# Side-chain replacements in a minibinder against protein MOR1-like

The target is protein MOR1-like from rosids, possibly a single domain of it: METEKLSEKPEDIEPAEMSLEEIESRLGSLIQEDVISQLKSAVWKERLEAISSLKQQVEGLQDLDRSVEILIYLLCTLPGWNEKNVQVQQQVIEVITYLASSATKFPKKCVVLCLLGKYKFYSHFPITCF

The starting minibinder is: DELKRRLRRFVKKLYRELIEEVSEYPDNSEFSELASMFKEFISENVEEFIKEIEDDEDIDDEEVEIFFAKLRLRLKIFLAYMRKNQ

All structures and all effects of sequence changes are computational predictions rather than measurements.

## 1. Mutant I66R, K70I

Replacing I66R and K70I in binder helix 3 is expected to enhance affinity greatly. Ile66 only grazes the target, whereas Arg66 lies against target Lys84 and Gln89 and hydrogen-bonds to the lysine's backbone. Ile70 keeps Lys70's contact with target Trp81 and adds Tyr119, aromatic neighbours that plausibly prefer an uncharged partner. The binder also shifts, forming a salt bridge from Glu63 to target Lys84. This mutant becomes the running best.

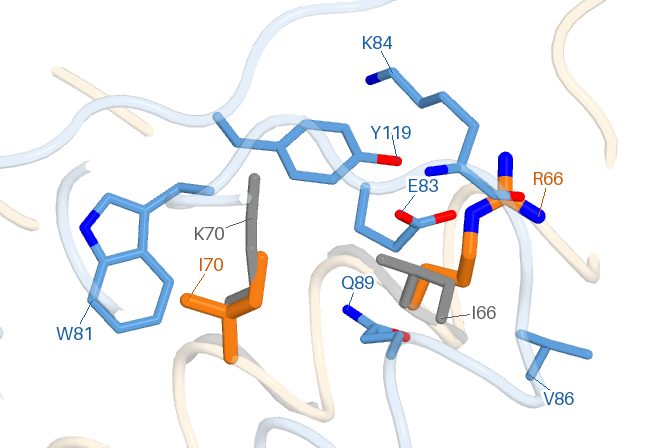
I66R and K70I near target Trp81, Lys84, Gln89 and Tyr119, with old side chains gray and overlaid on the new pose, new ones orange and target residues blue. Each close-up shows one of several predicted models, with close polar atoms joined by dashes; only those that persist from model to model count as bonds in the text.

## 2. Mutant I59V, E63D, R74V

Together, I59V, E63D and R74V are expected to reduce affinity sharply. Val59, in a loop, loses target Phe121, and Asp63 loses the salt bridge and aromatic contacts of Glu63. Val74 still meets target Leu115 but cannot reproduce arginine's hydrogen bonds to the backbone of Cys114 and Gly117. These shorter side chains probably lack the necessary reach.

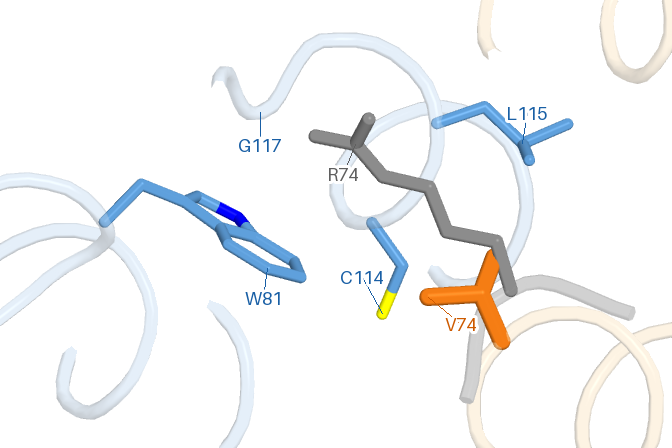
R74V beside target Cys114, Leu115 and Gly117.

## 3. Mutant E33L, L34F, E63Q

A large reduction in affinity is predicted for E33L, L34F and E63Q, and no reliable binding arrangement emerges. In the running best, Glu33 is peripheral and its helix 2 neighbour Leu34 rests against target Lys108. Phenylalanine may crowd that site, while neutral Gln63 cannot form a salt bridge with target Lys84.

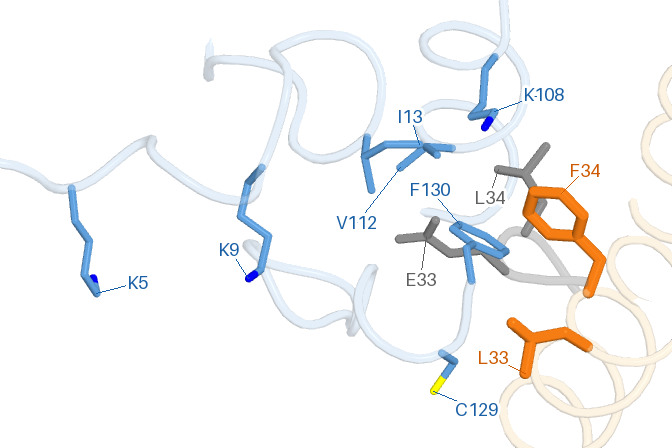
L34F and E33L with target Lys9, Ile13, Lys108 and Val112.

## 4. Mutant E30Q, E33N, E52Q

The helix 2 replacements E30Q, E33N and E52Q are expected to reduce affinity. Gln30 gives up both packing and a salt bridge with target Lys108, and Asn33 makes no lasting contact. Gln52 retains target Phe121 but loses His124, a hydrogen-bond partner. Binder Met37 also leaves target Ile13, suggesting an accumulation of small losses.

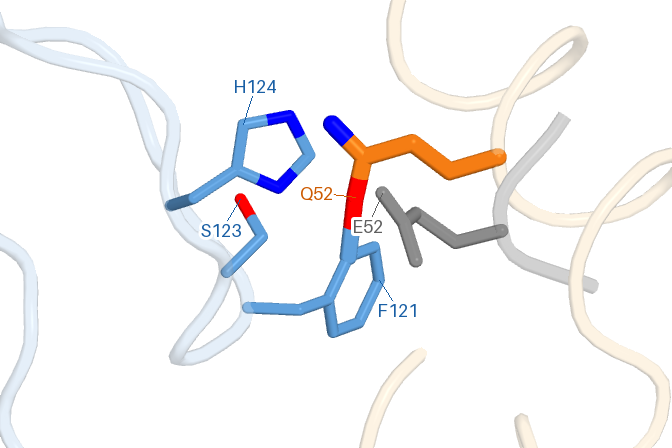
E52Q near target Phe121, Ser123 and His124.

## 5. Mutant E30D, R66L, L73A

Combining E30D, R66L and L73A is expected to reduce affinity greatly. The binder's placement becomes uncertain, so only the old contacts offer clues. Asp30 has less reach toward target Lys108, Leu66 lacks arginine's hydrogen-bonding group, and Ala73 probably underfills the hydrophobic patch that Leu73 covers at target Trp81, Ile93 and Ile96.

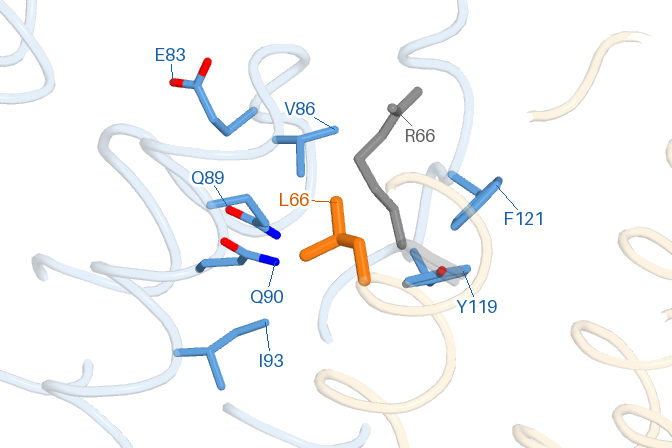
R66L with target Glu83, Val86 and Gln89.

## 6. Mutant N45K, E63D, F78L

With N45K, E63D and F78L, predicted affinity is much reduced, and the complex is poorly defined. Asn45 and Phe78 originally just brush the target, near Lys118 and Val111 respectively. Lys45 might repel target Lys118, and shortening Glu63 again endangers its salt bridge.

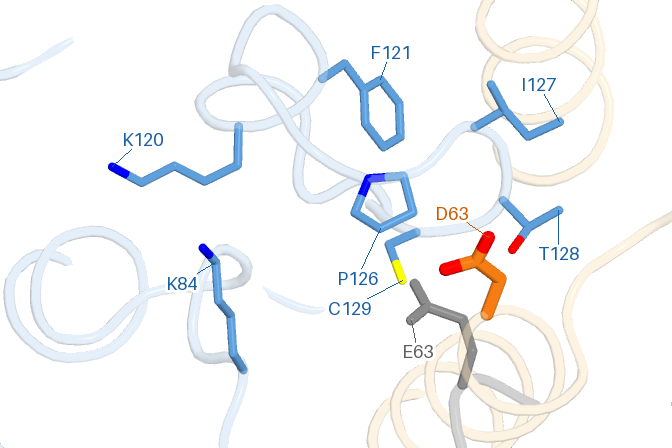
E63D with target Lys84, Lys120 and Phe121.

## 7. Mutant E30I, F49V, R74W

The set E30I, F49V and R74W is expected to reduce affinity severely, leaving no dependable model of the complex. Ile30 removes the charge facing target Lys108, and Val49 removes a ring lying against target Tyr119 and Phe121. Bulky Trp74 is unlikely to reproduce arginine's bonds to the target backbone.

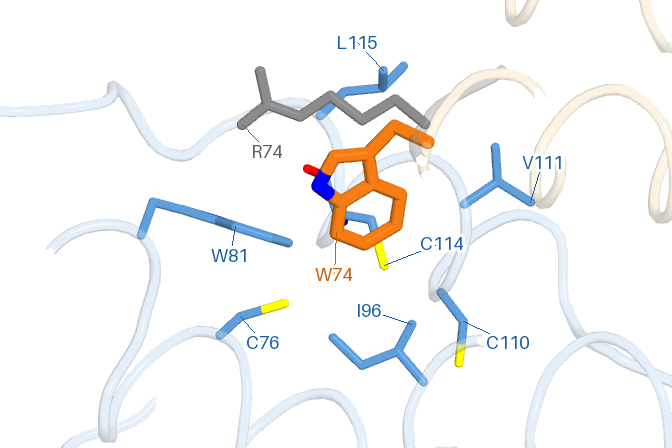
R74W overlaid on the earlier pose, near target Trp81, Cys114 and Leu115.

## 8. Mutant F41M, N45E, I77V

Introducing F41M, N45E and I77V is expected to enhance affinity. Met41 preserves contact with target Leu115 and Leu116. Val77 loses target Ile96 but stays among Ala100, Phe106, Val111 and Cys114, and binder Arg74 gains packing against that cysteine. Glu45 only skims target Lys118, although their opposite charges may help. These modest changes do not clearly explain the gain. All three replacements enter the running best.

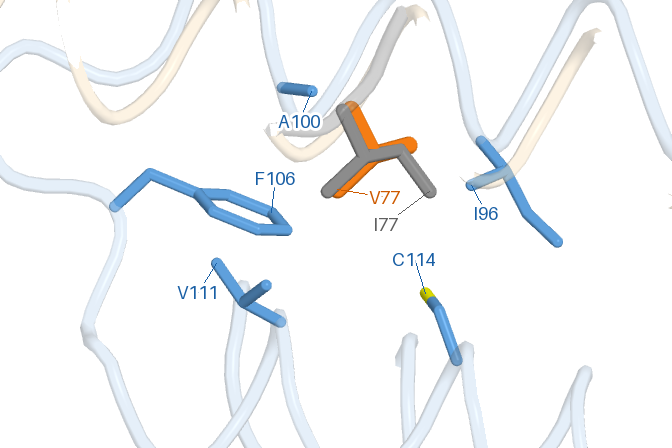
I77V among target Ile96, Ala100, Phe106, Val111 and Cys114.

## 9. Mutant K76S, V77F, Y81E

In helix 3, K76S, V77F and Y81E are expected to reduce affinity greatly, and the binder cannot be placed reliably. Ser76 shortens a side chain that touches target Thr97, and Phe77 may overfill valine's hydrophobic site. Glu81 substitutes a charge for the ring covering target Pro107, Lys108 and Val111.

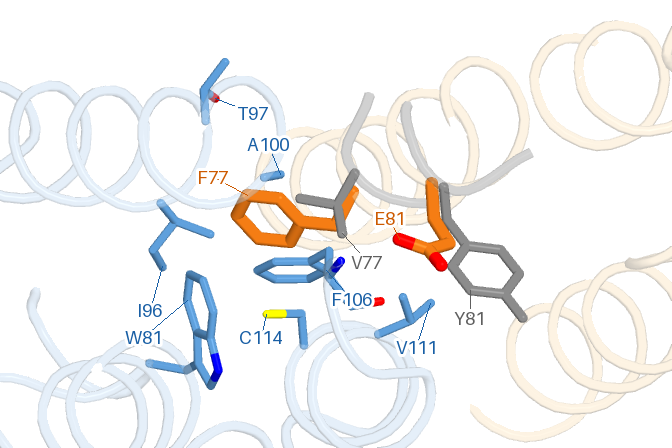
V77F and Y81E with target Ala100, Phe106 and Val111.

## 10. Mutant F38Y, E45A, L73M

Predicted affinity is strongly reduced by F38Y, E45A and L73M. Tyr38 still meets target Leu115, Met73 keeps leucine's partners, and Ala45 loses only marginal contacts. The cost may arise indirectly, since the salt bridge from Glu63 to target Lys84 disappears, as do the contacts of Met37 and Lys76 with target Ile13 and Thr97.

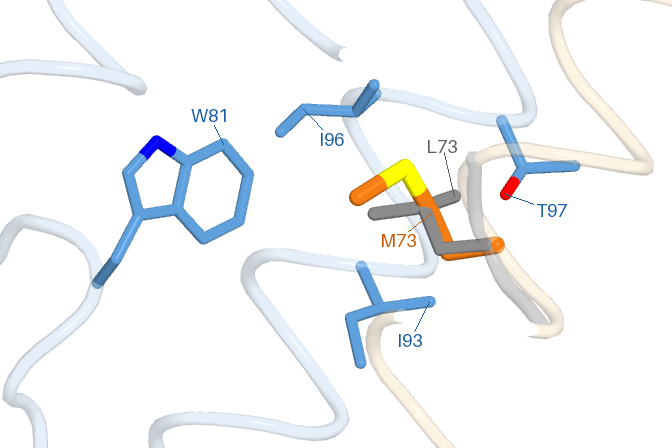
L73M beside target Trp81, Ile93 and Ile96.

## 11. Mutant E44I, V77I, N85W

The replacements E44I, V77I and N85W are expected to reduce affinity sharply, with no trustworthy binding geometry. The old contacts explain little: Glu44 has no stable partner, Asn85 scarcely reaches target Phe106, and Ile77 is accommodated in earlier designs.

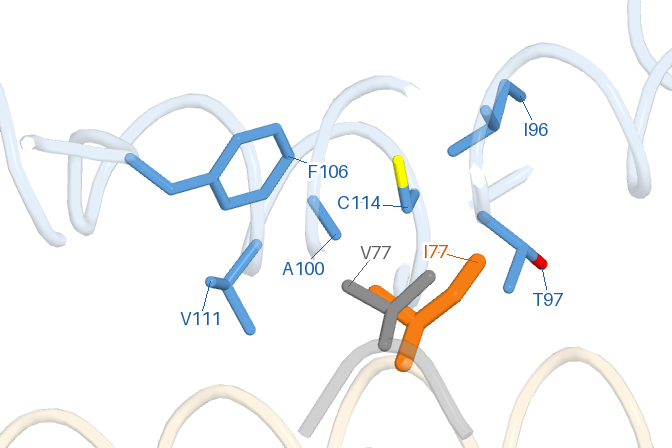
V77I near target Ile96, Ala100, Phe106 and Val111.

## 12. Mutant F38I, V77A, K84Y

A steep reduction in affinity is expected from F38I, V77A and K84Y. The new arrangement is unresolved, but Ile38 and Ala77 probably offer less hydrophobic surface to target Leu115 and the patch around Phe106. Tyr84 also removes the amino group through which binder Lys84 hydrogen-bonds to the backbone of target Ala100, Ser101 and Ala103.

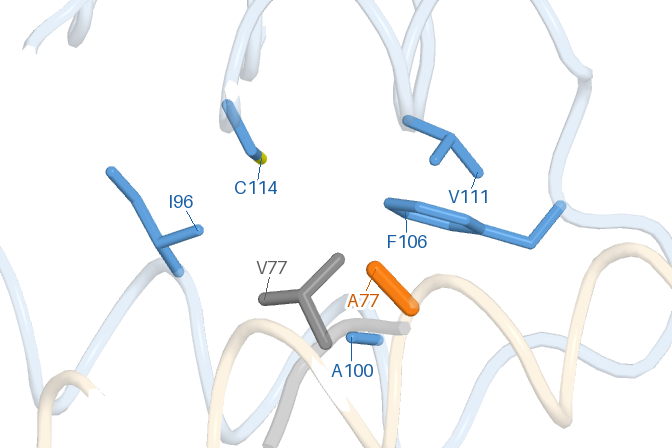
V77A with target Ala100, Phe106, Val111 and Cys114.

## 13. Mutant E30D, V46S, L73A

Together, E30D, V46S and L73A are expected to reduce affinity greatly, again leaving the binder's position uncertain. Val46 has no persistent target contact, so serine might disturb the binder's own fold. The other replacements recur from mutant 5, casting suspicion on shortened Glu30 and Leu73 without separating their effects.

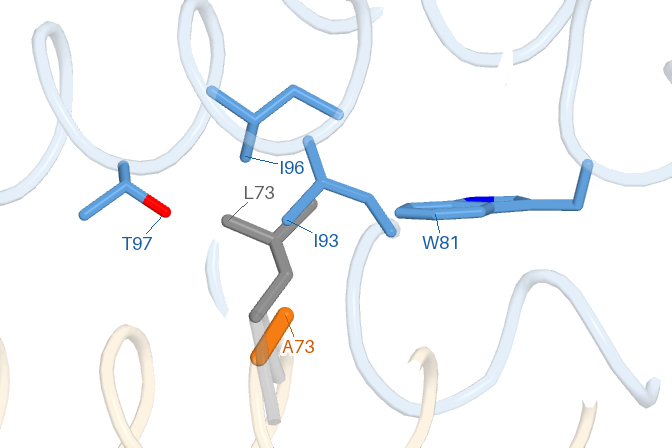
L73A near target Trp81, Ile93 and Ile96.

## 14. Mutant M37Y, E44M, R74F

Modelled affinity is much reduced with M37Y, E44M and R74F, and no convincing complex forms. Position 44 originally lacks a stable partner, but Tyr37 may crowd methionine's site at target Ile13 and Val112. Phe74, like valine before it, cannot donate a side-chain hydrogen bond to target Cys114.

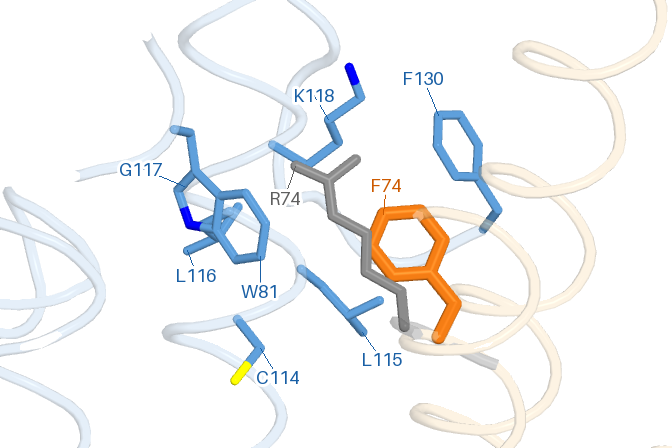
R74F with target Trp81, Cys114, Leu115 and Gly117.

## 15. Mutant E30L, E52L, A80I

The combination E30L, E52L and A80I is expected to leave affinity about unchanged. Salt bridges to target Lys108 and Lys118 vanish, but Leu30 still touches the former, Leu52 meets target Phe121 and His124, and Ile80 stays on target Ala100. The binder shifts, and new contacts with target Tyr119 and Phe121 may offset the losses. The running best is retained.

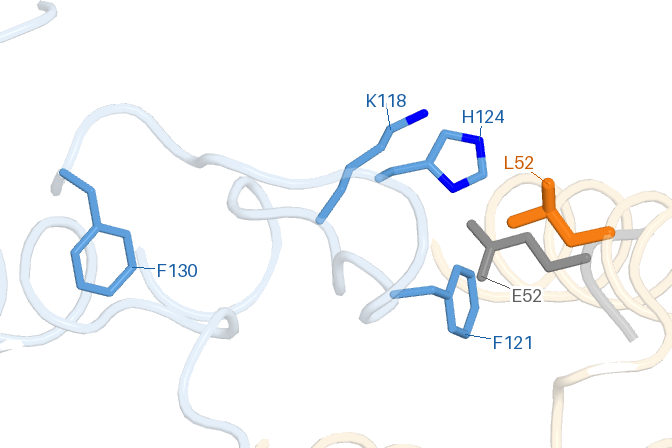
E52L near target Lys118, Phe121 and His124.

## 16. Mutant M37W, R66Q, L73W

Introducing M37W, R66Q and L73W is expected to reduce affinity severely. Although the resulting geometry is unreliable, the tryptophans may be too large for the sites at target Val112 and Ile93. Gln66 may also fall short of the target Lys84 backbone that arginine reaches.

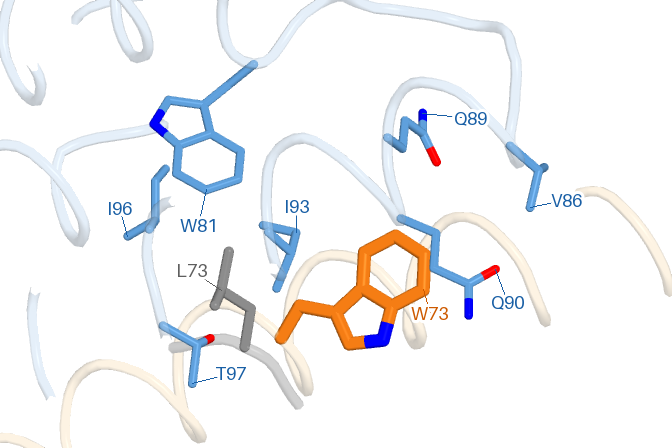
L73W among target Trp81, Gln89, Ile93 and Ile96.

## 17. Mutant R66L, A69H, I70V

For R66L, A69H and I70V, a large reduction in affinity is predicted, with no clear binding mode. Leu66 again forfeits arginine's hydrogen bond, His69 adds bulk near target Gln89 and Ile93, and Val70 trims the side chain facing target Trp81. Any of these could unsettle helix 3 on the target.

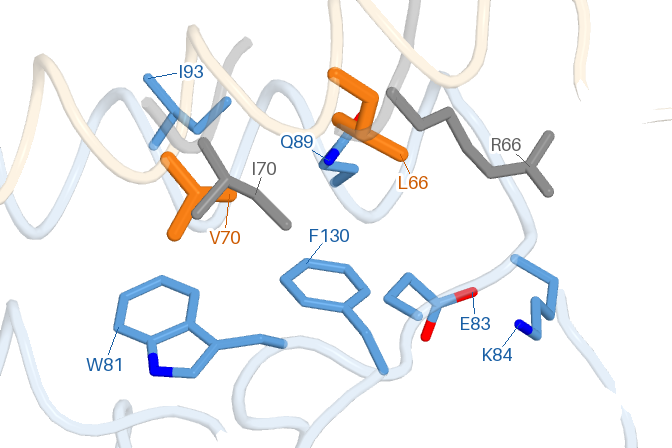
R66L and I70V overlaid on the earlier pose, beside target Trp81, Lys84 and Gln89.

## 18. Mutant E44N, L73K, A80P

The set E44N, L73K and A80P is expected to reduce affinity greatly, and the interface becomes indeterminate. Position 44 has no stable contact to lose. Likelier causes are Lys73, which brings charge to a hydrophobic target patch, and Pro80, which could distort helix 3 opposite target Ala100.

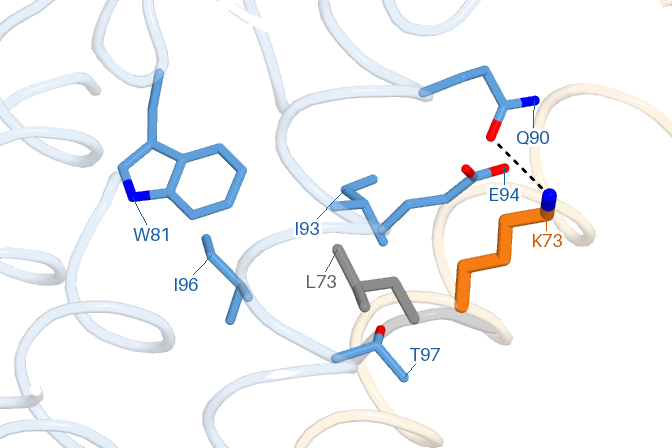
L73K with target Trp81, Ile93 and Ile96.

## 19. Mutant M37L, A80I, Y81W

Combining M37L, A80I and Y81W is expected to enhance affinity. Leu37 keeps target Val112 while releasing Ile13, and Ile80 remains on target Ala100. Binder Trp81 retains target Lys108 and Val111 and exchanges Pro107 for Phe106, perhaps improving aromatic packing. Elsewhere, Glu45 gains a hydrogen bond to the target Tyr119 backbone, and Phe49 settles against target Tyr119 and Phe121. The replacements are carried forward together, their separate contributions unknown.

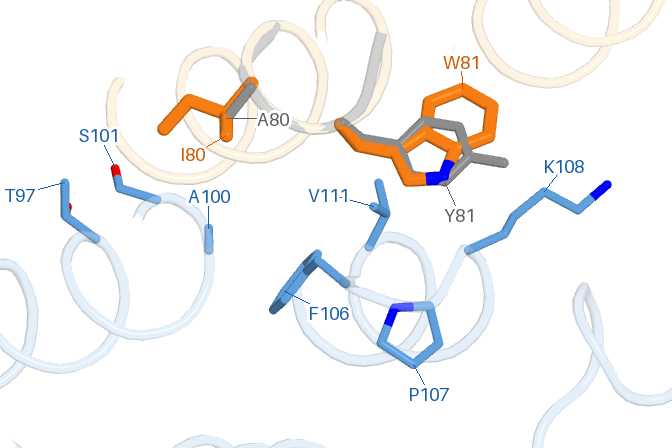
Y81W and A80I beside target Ala100, Phe106, Lys108 and Val111.

## What the predictions favor

Mutant 19 is the best design overall, carrying M37L, F41M, N45E, I66R, K70I, I77V, A80I and Y81W, with predicted affinity far above that of the start.

Its sequence is: DELKRRLRRFVKKLYRELIEEVSEYPDNSEFSELASLFKEMISEEVEEFIKEIEDDEDIDDEEVERFFAILRLRLKVFLIWMRKNQ

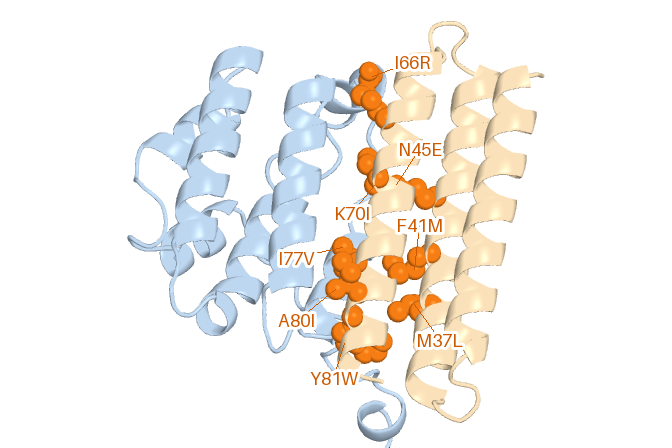
The final complex, with the target pale blue, the binder pale orange and side chains that differ from the start as orange spheres.

Because every mutant combines replacements, preferences at single positions remain inferences. The predictions favor a hydrophobic face on helix 3: medium aliphatic side chains at 70 and 73 against target Trp81, compact valine at 77 against target Phe106 and Val111, and an aromatic ring at 81. On helix 2, Leu37, Phe38 and Met41 extend this surface over target Val112, Leu115 and Leu116, while Phe49 covers target Tyr119 and Phe121.

Around this core, they favor long polar side chains: Glu63 to pair with target Lys84, glutamate near target Lys118, and binder Arg66, Arg74 and Lys84, each able to hydrogen-bond to the target backbone. The charges at 30 and 52 appear more dispensable if packing persists. The predictions disfavor combinations that shorten or neutralize Glu63, remove either arginine, replace Leu73, make position 77 very small or bulky, or introduce charge or proline into the hydrophobic face.